# Mutational analysis of a minibinder against a plasmid stabilization protein

Target, a plasmid stabilization protein: MMAKTLIYQIKAEQDVEQAIDYYREKSKVLGNKFYHELMKSYGNISDHPAIGSNRFAYELNIPNLKTWALTDFPYIIFYIEKAEYIHIYRVLHSSRQIPSWMFES

Starting minibinder, 68 residues: DEVLDRAYEVAREAFRKYGLSYTFVARLAVELAKEARGNGAVKEFEANGRRYRLVYTPDGEFRIYLLQ

Predicted starting complex, target first:
Amino acid sequence: MMAKTLIYQIKAEQDVEQAIDYYREKSKVLGNKFYHELMKSYGNISDHPAIGSNRFAYELNIPNLKTWALTDFPYIIFYIEKAEYIHIYRVLHSSRQIPSWMFES
Amino acid sequence: DEVLDRAYEVAREAFRKYGLSYTFVARLAVELAKEARGNGAVKEFEANGRRYRLVYTPDGEFRIYLLQ
Repeated sequence: MMAKTLIYQIKAEQDVEQAIDYYREKSKVLGNKFYHELMKSYGNISDHPAIGSNRFAYELNIPNLKTWALTDFPYIIFYIEKAEYIHIYRVLHSSRQIPSWMFES
Repeated sequence: DEVLDRAYEVAREAFRKYGLSYTFVARLAVELAKEARGNGAVKEFEANGRRYRLVYTPDGEFRIYLLQ
């Protein structure tokens, strides 16, 4: 099975930049661990997009929304699989309230 | 560690200056530094209809340039 290409929305890129800066301020080791776990999680999504949780699709009434939680960090990757690629919409701290407007342009 | 810090910096620059994917540039920068094996390296790529050059110097610095 071929891995699908990931397309990162601008807001997701902003989320990632902010998260990396946050952990780097605490320590370079934490920033590096976050980066590497994020890349591994993106790889898993690319290889197996259907395995992600659909919990937030029901709560937010956004069809096809999937999530992938990082293992060692309280962050969740929000994505939607398309026919030829996967859109990464947000990378948000799991403690945030997540209203549907966060996924609108 | 120093390479990854510099990769974050050039990724931020590329994202803010050119609208390039932060994640793509950070990953490319890390891979380029590994391929250079201490000698410096250059990678050209196309994104959003434009061509770019990412440079990794032997002293561990990254530079990103928009080409025509």

The target site is mostly helical. It combines acidic residues (Glu13, Glu17, Asp21), basic residues (Arg24, Lys28), polar Asn32, and aromatic or nonpolar residues including Tyr8, Val16, Ile20, Tyr35, Met39 and Tyr42. All structures and binding effects described here are computed, not measured in a laboratory.

## 1. D1G and A26E

The mutations replace binder Asp1, at the N-terminus, and Ala26, in helix 2. The starting design cannot be placed reliably on the target, so its contacts are unknown. Variant D1G/A26E is predicted to be a compromised binder and is dropped. Its placement is also uncertain, leaving the decline unexplained.

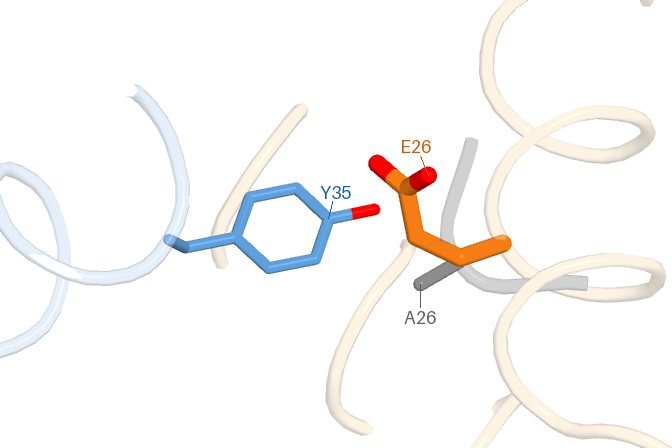
A26E is shown with target Tyr35, with the old side chain gray, the new one orange and the target residue blue. These views use one predicted model apiece and draw its polar contacts as dashes; the text goes by what most predictions agree on, which may be fewer bonds.

## 2. Y8F and F15Y

In binder helix 1, Tyr8 loses its hydroxyl and Phe15 gains one. According to the structural model, the pair decreases binding to the target. No dependable binding mode emerges, and neither mutation is kept.

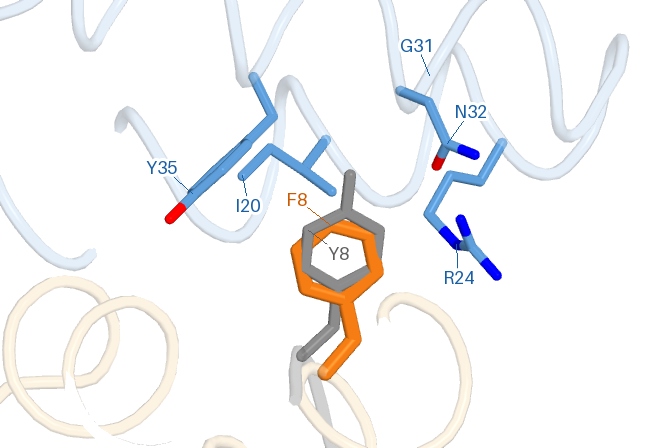
Y8F is shown with target Ile20, Arg24, Asn32 and Tyr35.

## 3. L4V and D5N

Early in binder helix 1, Leu4 shortens to valine and Asp5 loses its charge. Together they lower predicted affinity and are discarded. The complex remains ill-defined, though both new residues generally favor helices less, which may contribute.

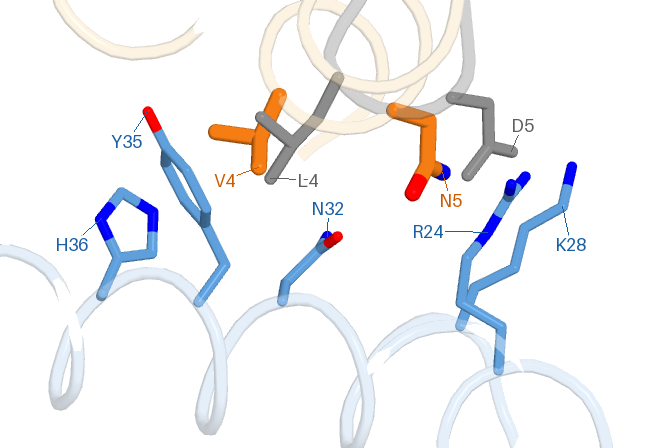
L4V and D5N are shown with target Arg24, Lys28, Asn32 and Tyr35.

## 4. L4F and Y8N

Binder helix 1 gains an aromatic ring at position 4 and loses one at position 8. Variant L4F/Y8N behaves in the model as a weaker binder and is set aside. There are no trustworthy contacts to explain why.

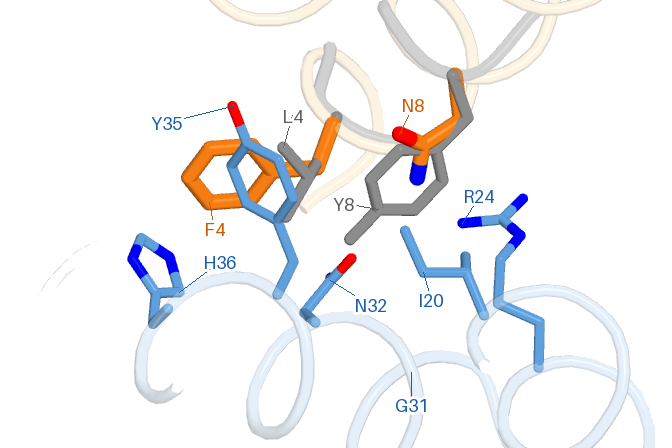
L4F and Y8N are shown with target Ile20, Arg24, Asn32 and Tyr35.

## 5. L4E and D5E

Binder Leu4 and Asp5 both become glutamate, adding a negative charge to helix 1. According to the structural model, this decreases binding, and the starting design stands. The docking stays unresolved, and the two effects cannot be separated.

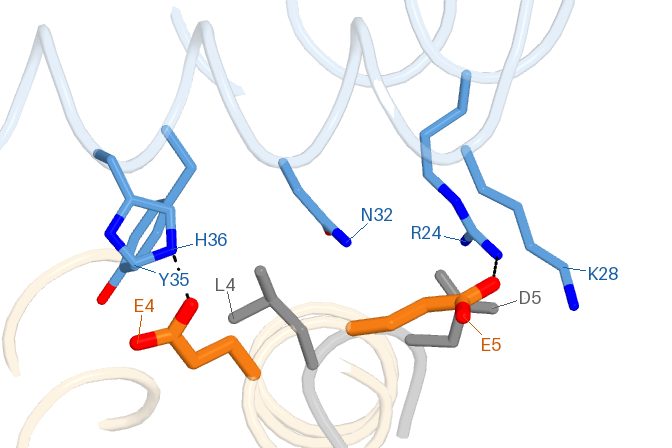
L4E and D5E are shown with target Arg24, Lys28, Asn32 and Tyr35.

## 6. F15L and S21D

Binder Phe15 becomes leucine, and Ser21, in the loop before helix 2, becomes acidic. The computed effect is lower affinity, so neither is retained. No clear interface is available to interpret.

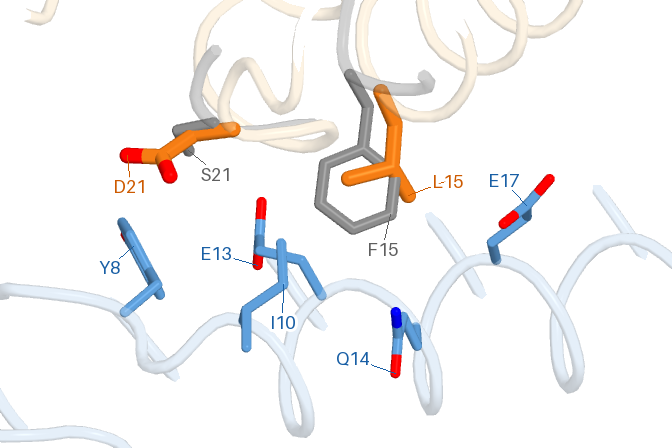
F15L and S21D are shown with target Tyr8, Ile10, Glu13 and Glu17.

## 7. R12I

A branched nonpolar residue replaces positively charged Arg12 in binder helix 1. Variant R12I is predicted to bind less well and is dropped. Its position on the target is uncertain, but losing a potential partner for the site's acidic residues is a plausible cost.

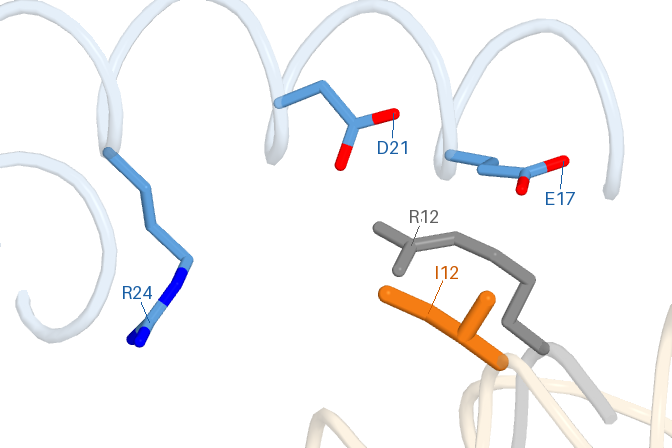
R12I is shown with target Glu17, Asp21 and Arg24.

## 8. A26I

Ala26 in binder helix 2, which has no assignable contacts, grows to isoleucine. According to the structural model, A26I greatly increases binding, making this the best design so far.

The binder now adopts a well-defined position, with Ile26 resting against target Tyr35. The larger hydrophobic side chain probably reaches an aromatic surface that alanine's methyl group cannot cover. Glutamate, tried here alongside D1G, is also larger but charged, and would be expected to suit that surface poorly.

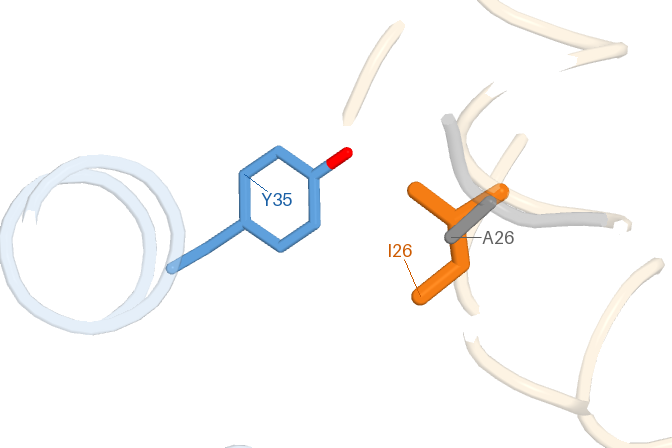
A26I is shown with target Tyr35.

## 9. S21N

In the A26I design, binder loop residue Ser21 hydrogen-bonds to target Glu13. Replacing it with asparagine lowers predicted affinity, so serine stays.

Asn21 lies against target Tyr8 instead of bonding to Glu13, and binder Thr23 loses its own contact with that tyrosine. A like-charge approach between binder Arg12 and target Arg24 also disappears, apparently without compensating. Serine's short hydroxyl side chain seems better placed for the hydrogen bond.

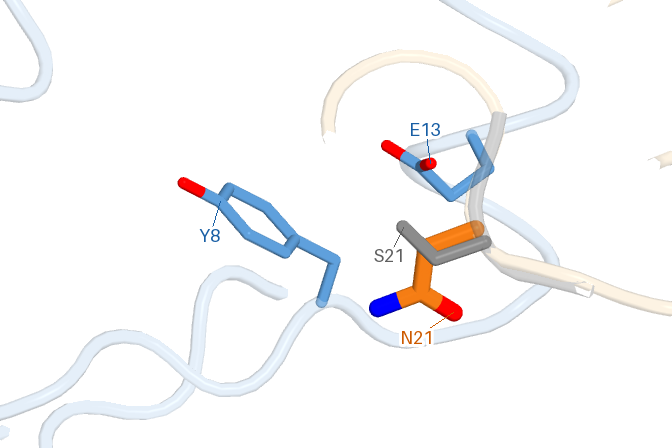
S21N is shown with target Tyr8 and Glu13.

## 10. L4I and F15H

Both mutations fall in binder helix 1, where Leu4 contacts target Asn32, Tyr35 and His36, and Phe15 contacts target Glu13 and Gln14. Variant L4I/F15H is modelled as a severely compromised binder and is discarded.

The defined binding mode is lost. Isoleucine's branching near the backbone may disturb packing, and histidine is more polar than phenylalanine, but neither effect is isolated.

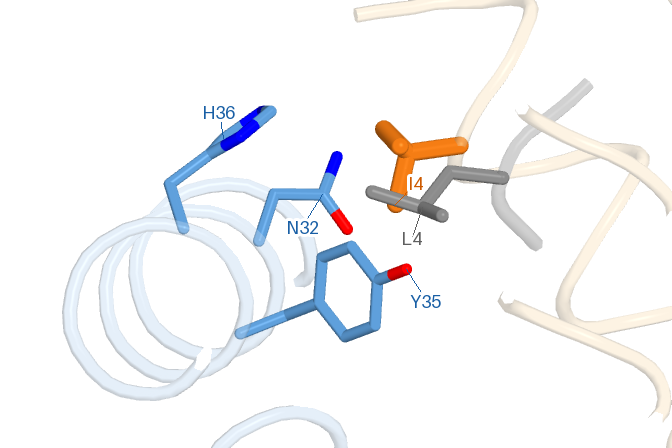
L4I is shown with target Asn32, Tyr35 and His36.

## 11. D5K and R27N

D5K reverses the charge of binder Asp5, which forms salt bridges with target Arg24 and Lys28. R27N shortens a helix 2 side chain that lies against target Met39. According to the structural model, the pair sharply decreases binding, and it is not kept.

The binder no longer docks reliably. Lys5 would probably be repelled by the basic patch, while Asn27 may be too short to reach the methionine.

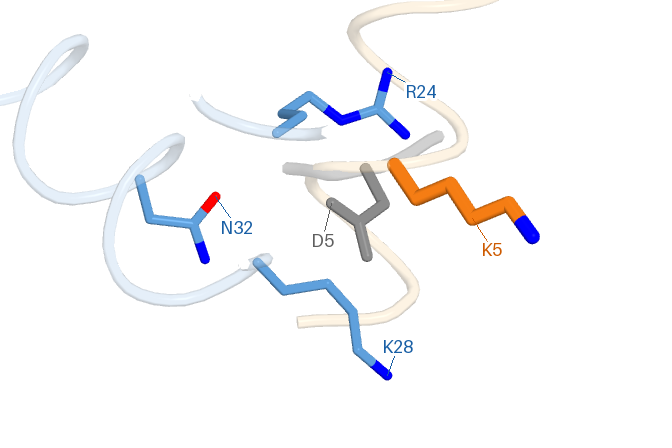
D5K is shown with target Arg24, Lys28 and Asn32.

## 12. R16N

Arg16, late in binder helix 1, forms a salt bridge with target Glu17. Changing it to asparagine reduces computed affinity, and A26I remains the best design so far. Asn16 only grazes the glutamate, suggesting that arginine's charge and reach matter here.

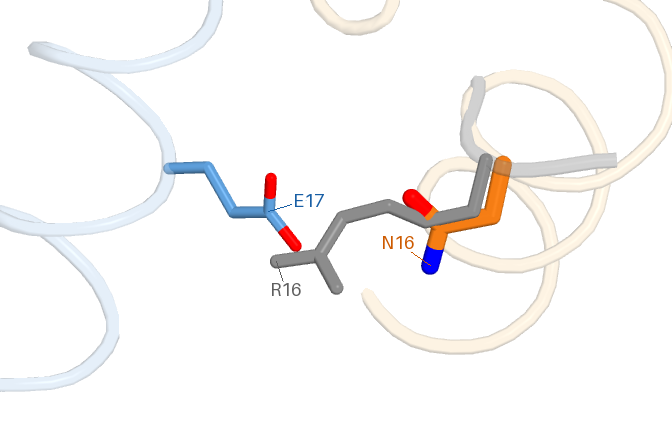
R16N is shown with target Glu17.

## 13. Y8K and D59S

Binder Tyr8 sits against target Ile20, Arg24 and Tyr35 and hydrogen-bonds to Asn32, while binder loop residue Asp59 makes no lasting target contact. Variant Y8K/D59S is predicted to be a much improved binder, and both mutations are carried forward with A26I.

Lys8 keeps contact with target Ile20 and forms a salt bridge with Asp21. Binder Leu4 gains contact with target Arg24 but loses His36, binder Val30 meets target Tyr35, and binder Asp5 parts from target Lys28. The new charge pair and rearranged packing plausibly explain the gain, although a contribution from D59S cannot be excluded.

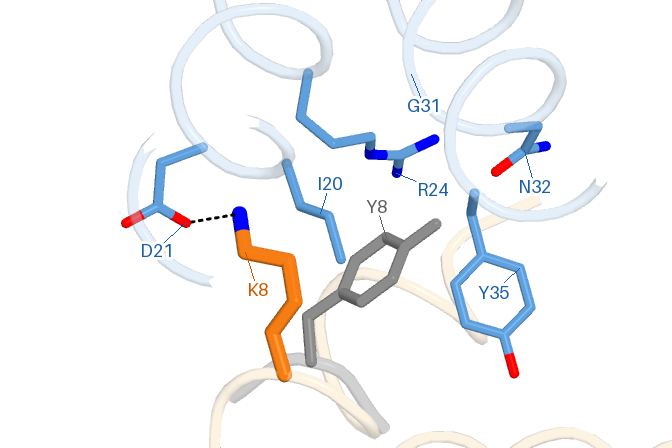
Y8K is shown with target Ile20, Asp21, Arg24, Asn32 and Tyr35.

## 14. Y22T and R27K

In binder helix 2, Tyr22 lies against target Glu13 and Glu17 and makes a backbone hydrogen bond to Glu13, while Arg27 touches target Met39. According to the structural model, Y22T/R27K greatly decreases binding, so both original residues stay.

The binder's placement becomes uncertain. Threonine probably cannot cover the surface that the tyrosine ring did, and lysine keeps arginine's charge but not its flat tip. Either loss could be responsible.

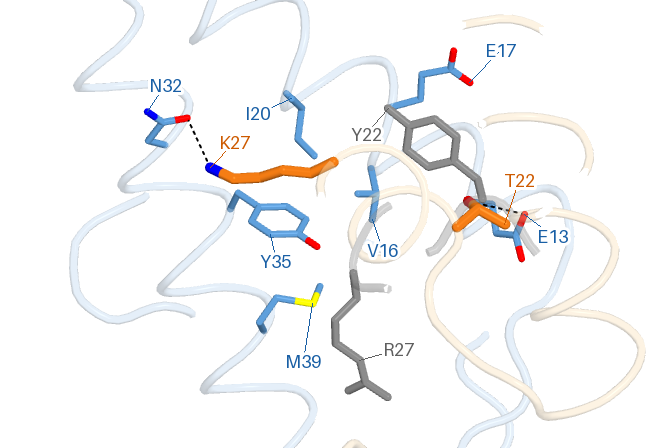
Y22T and R27K are shown with target Glu13, Val16, Glu17 and Met39.

## 15. F15M and L20V

Binder Phe15 now only brushes target Ile10, and binder loop residue Leu20 has no persistent target contact. F15M with L20V raises predicted affinity, giving a new best design so far.

Met15 lightly touches target Ile10, Glu13 and Glu17, Val20 still has no stable partner on the target, and binder Lys8 loses contact with target Ile20. These contacts do not explain the gain, and neither mutation can be credited alone.

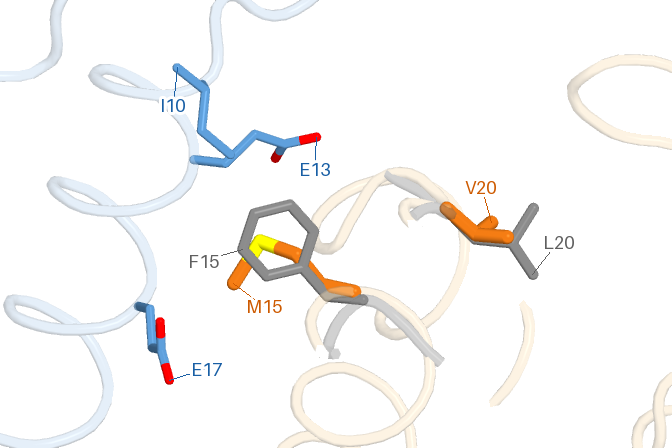
F15M and L20V are shown with target Ile10, Glu13 and Glu17.

## 16. L4M

Methionine replaces binder Leu4, which nestles against target Arg24, Asn32 and Tyr35. Variant L4M behaves in the model as a poorer binder and is dropped. Met4 touches the same residues, so the contacts offer no explanation, though leucine's less flexible, branched shape may fit better.

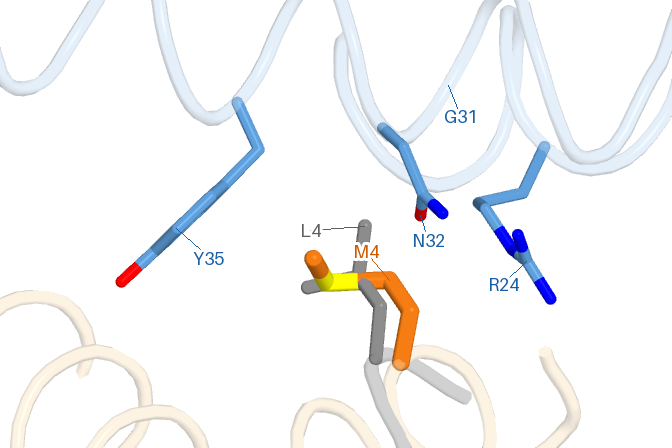
L4M is shown with target Arg24, Gly31, Asn32 and Tyr35.

## 17. L4F and I26A

Binder Leu4 becomes phenylalanine and Ile26 reverts to alanine, altering two residues that contact target Tyr35. According to the structural model, the pair strongly decreases binding, and it is discarded.

No reliable binding mode remains. The reversion is a likely cause, given the effect of A26I alone, but the bulkier Phe4 may add to the loss.

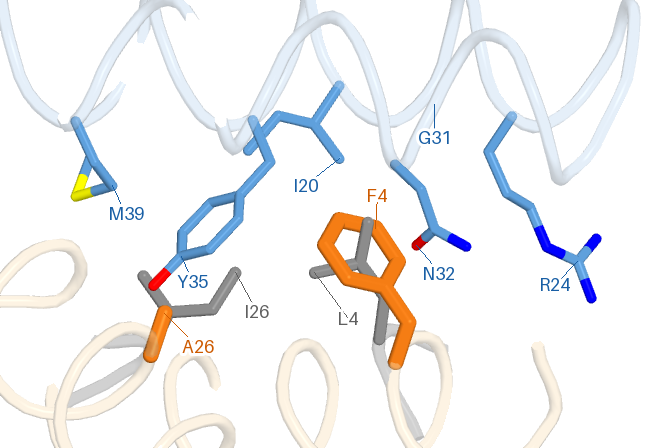
L4F and I26A are shown with target Arg24, Asn32, Tyr35 and Met39.

## Overall result and target preferences

Design 15 is the best overall. It carries Y8K, F15M, L20V, A26I and D59S, and is predicted to bind far better than the starting design, through a well-defined interface.

Final sequence: DEVLDRAKEVAREAMRKYGVSYTFVIRLAVELAKEARGNGAVKEFEANGRRYRLVYTPSGEFRIYLLQ

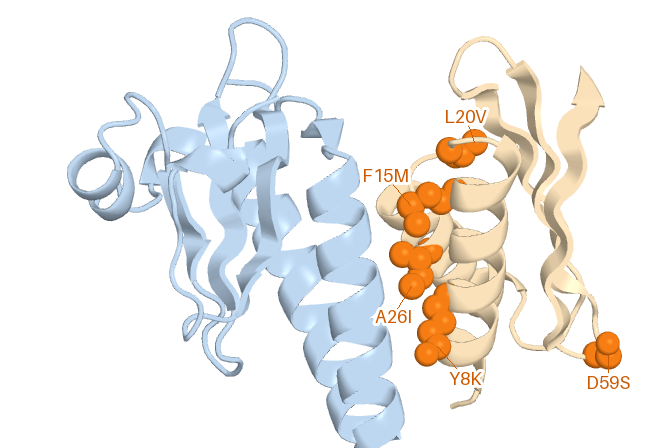
The final complex is shown with the target pale blue, the binder pale orange and the side chains that differ from the start as orange spheres.

The predictions favor aliphatic side chains around target Tyr35, supplied by binder Leu4, Ile26 and Val30. Isoleucine at position 26 has the clearest support, as the only gain traced to a single mutation.

They also favor complementary charges along binder helix 1. In the final complex, Asp5 pairs with target Arg24 and, once again, Lys28. Binder Lys8 pairs with target Asp21, Arg12 with target Glu17 and Asp21, and Arg16 with target Glu17. At the N-terminus, binder Asp1 hydrogen-bonds to target Arg24 and Asn32.

Around the start of helix 2, the favored arrangement surrounds target Glu13 with hydrogen bonds from binder Ser21, Thr23 and the backbone at positions 22 and 23. Binder Tyr22 also covers target Glu13, Val16 and Glu17, Thr23 meets target Tyr8, Met39 and Tyr42, and Arg27 lies against target Met39.

The predictions disfavor alanine at binder position 26, methionine at 4, asparagine at 21, and removal of the positive charge at 12 or 16. Reversing the charge at position 5 and replacing Tyr22 or Arg27 also look risky, although those mutations were tested only in pairs.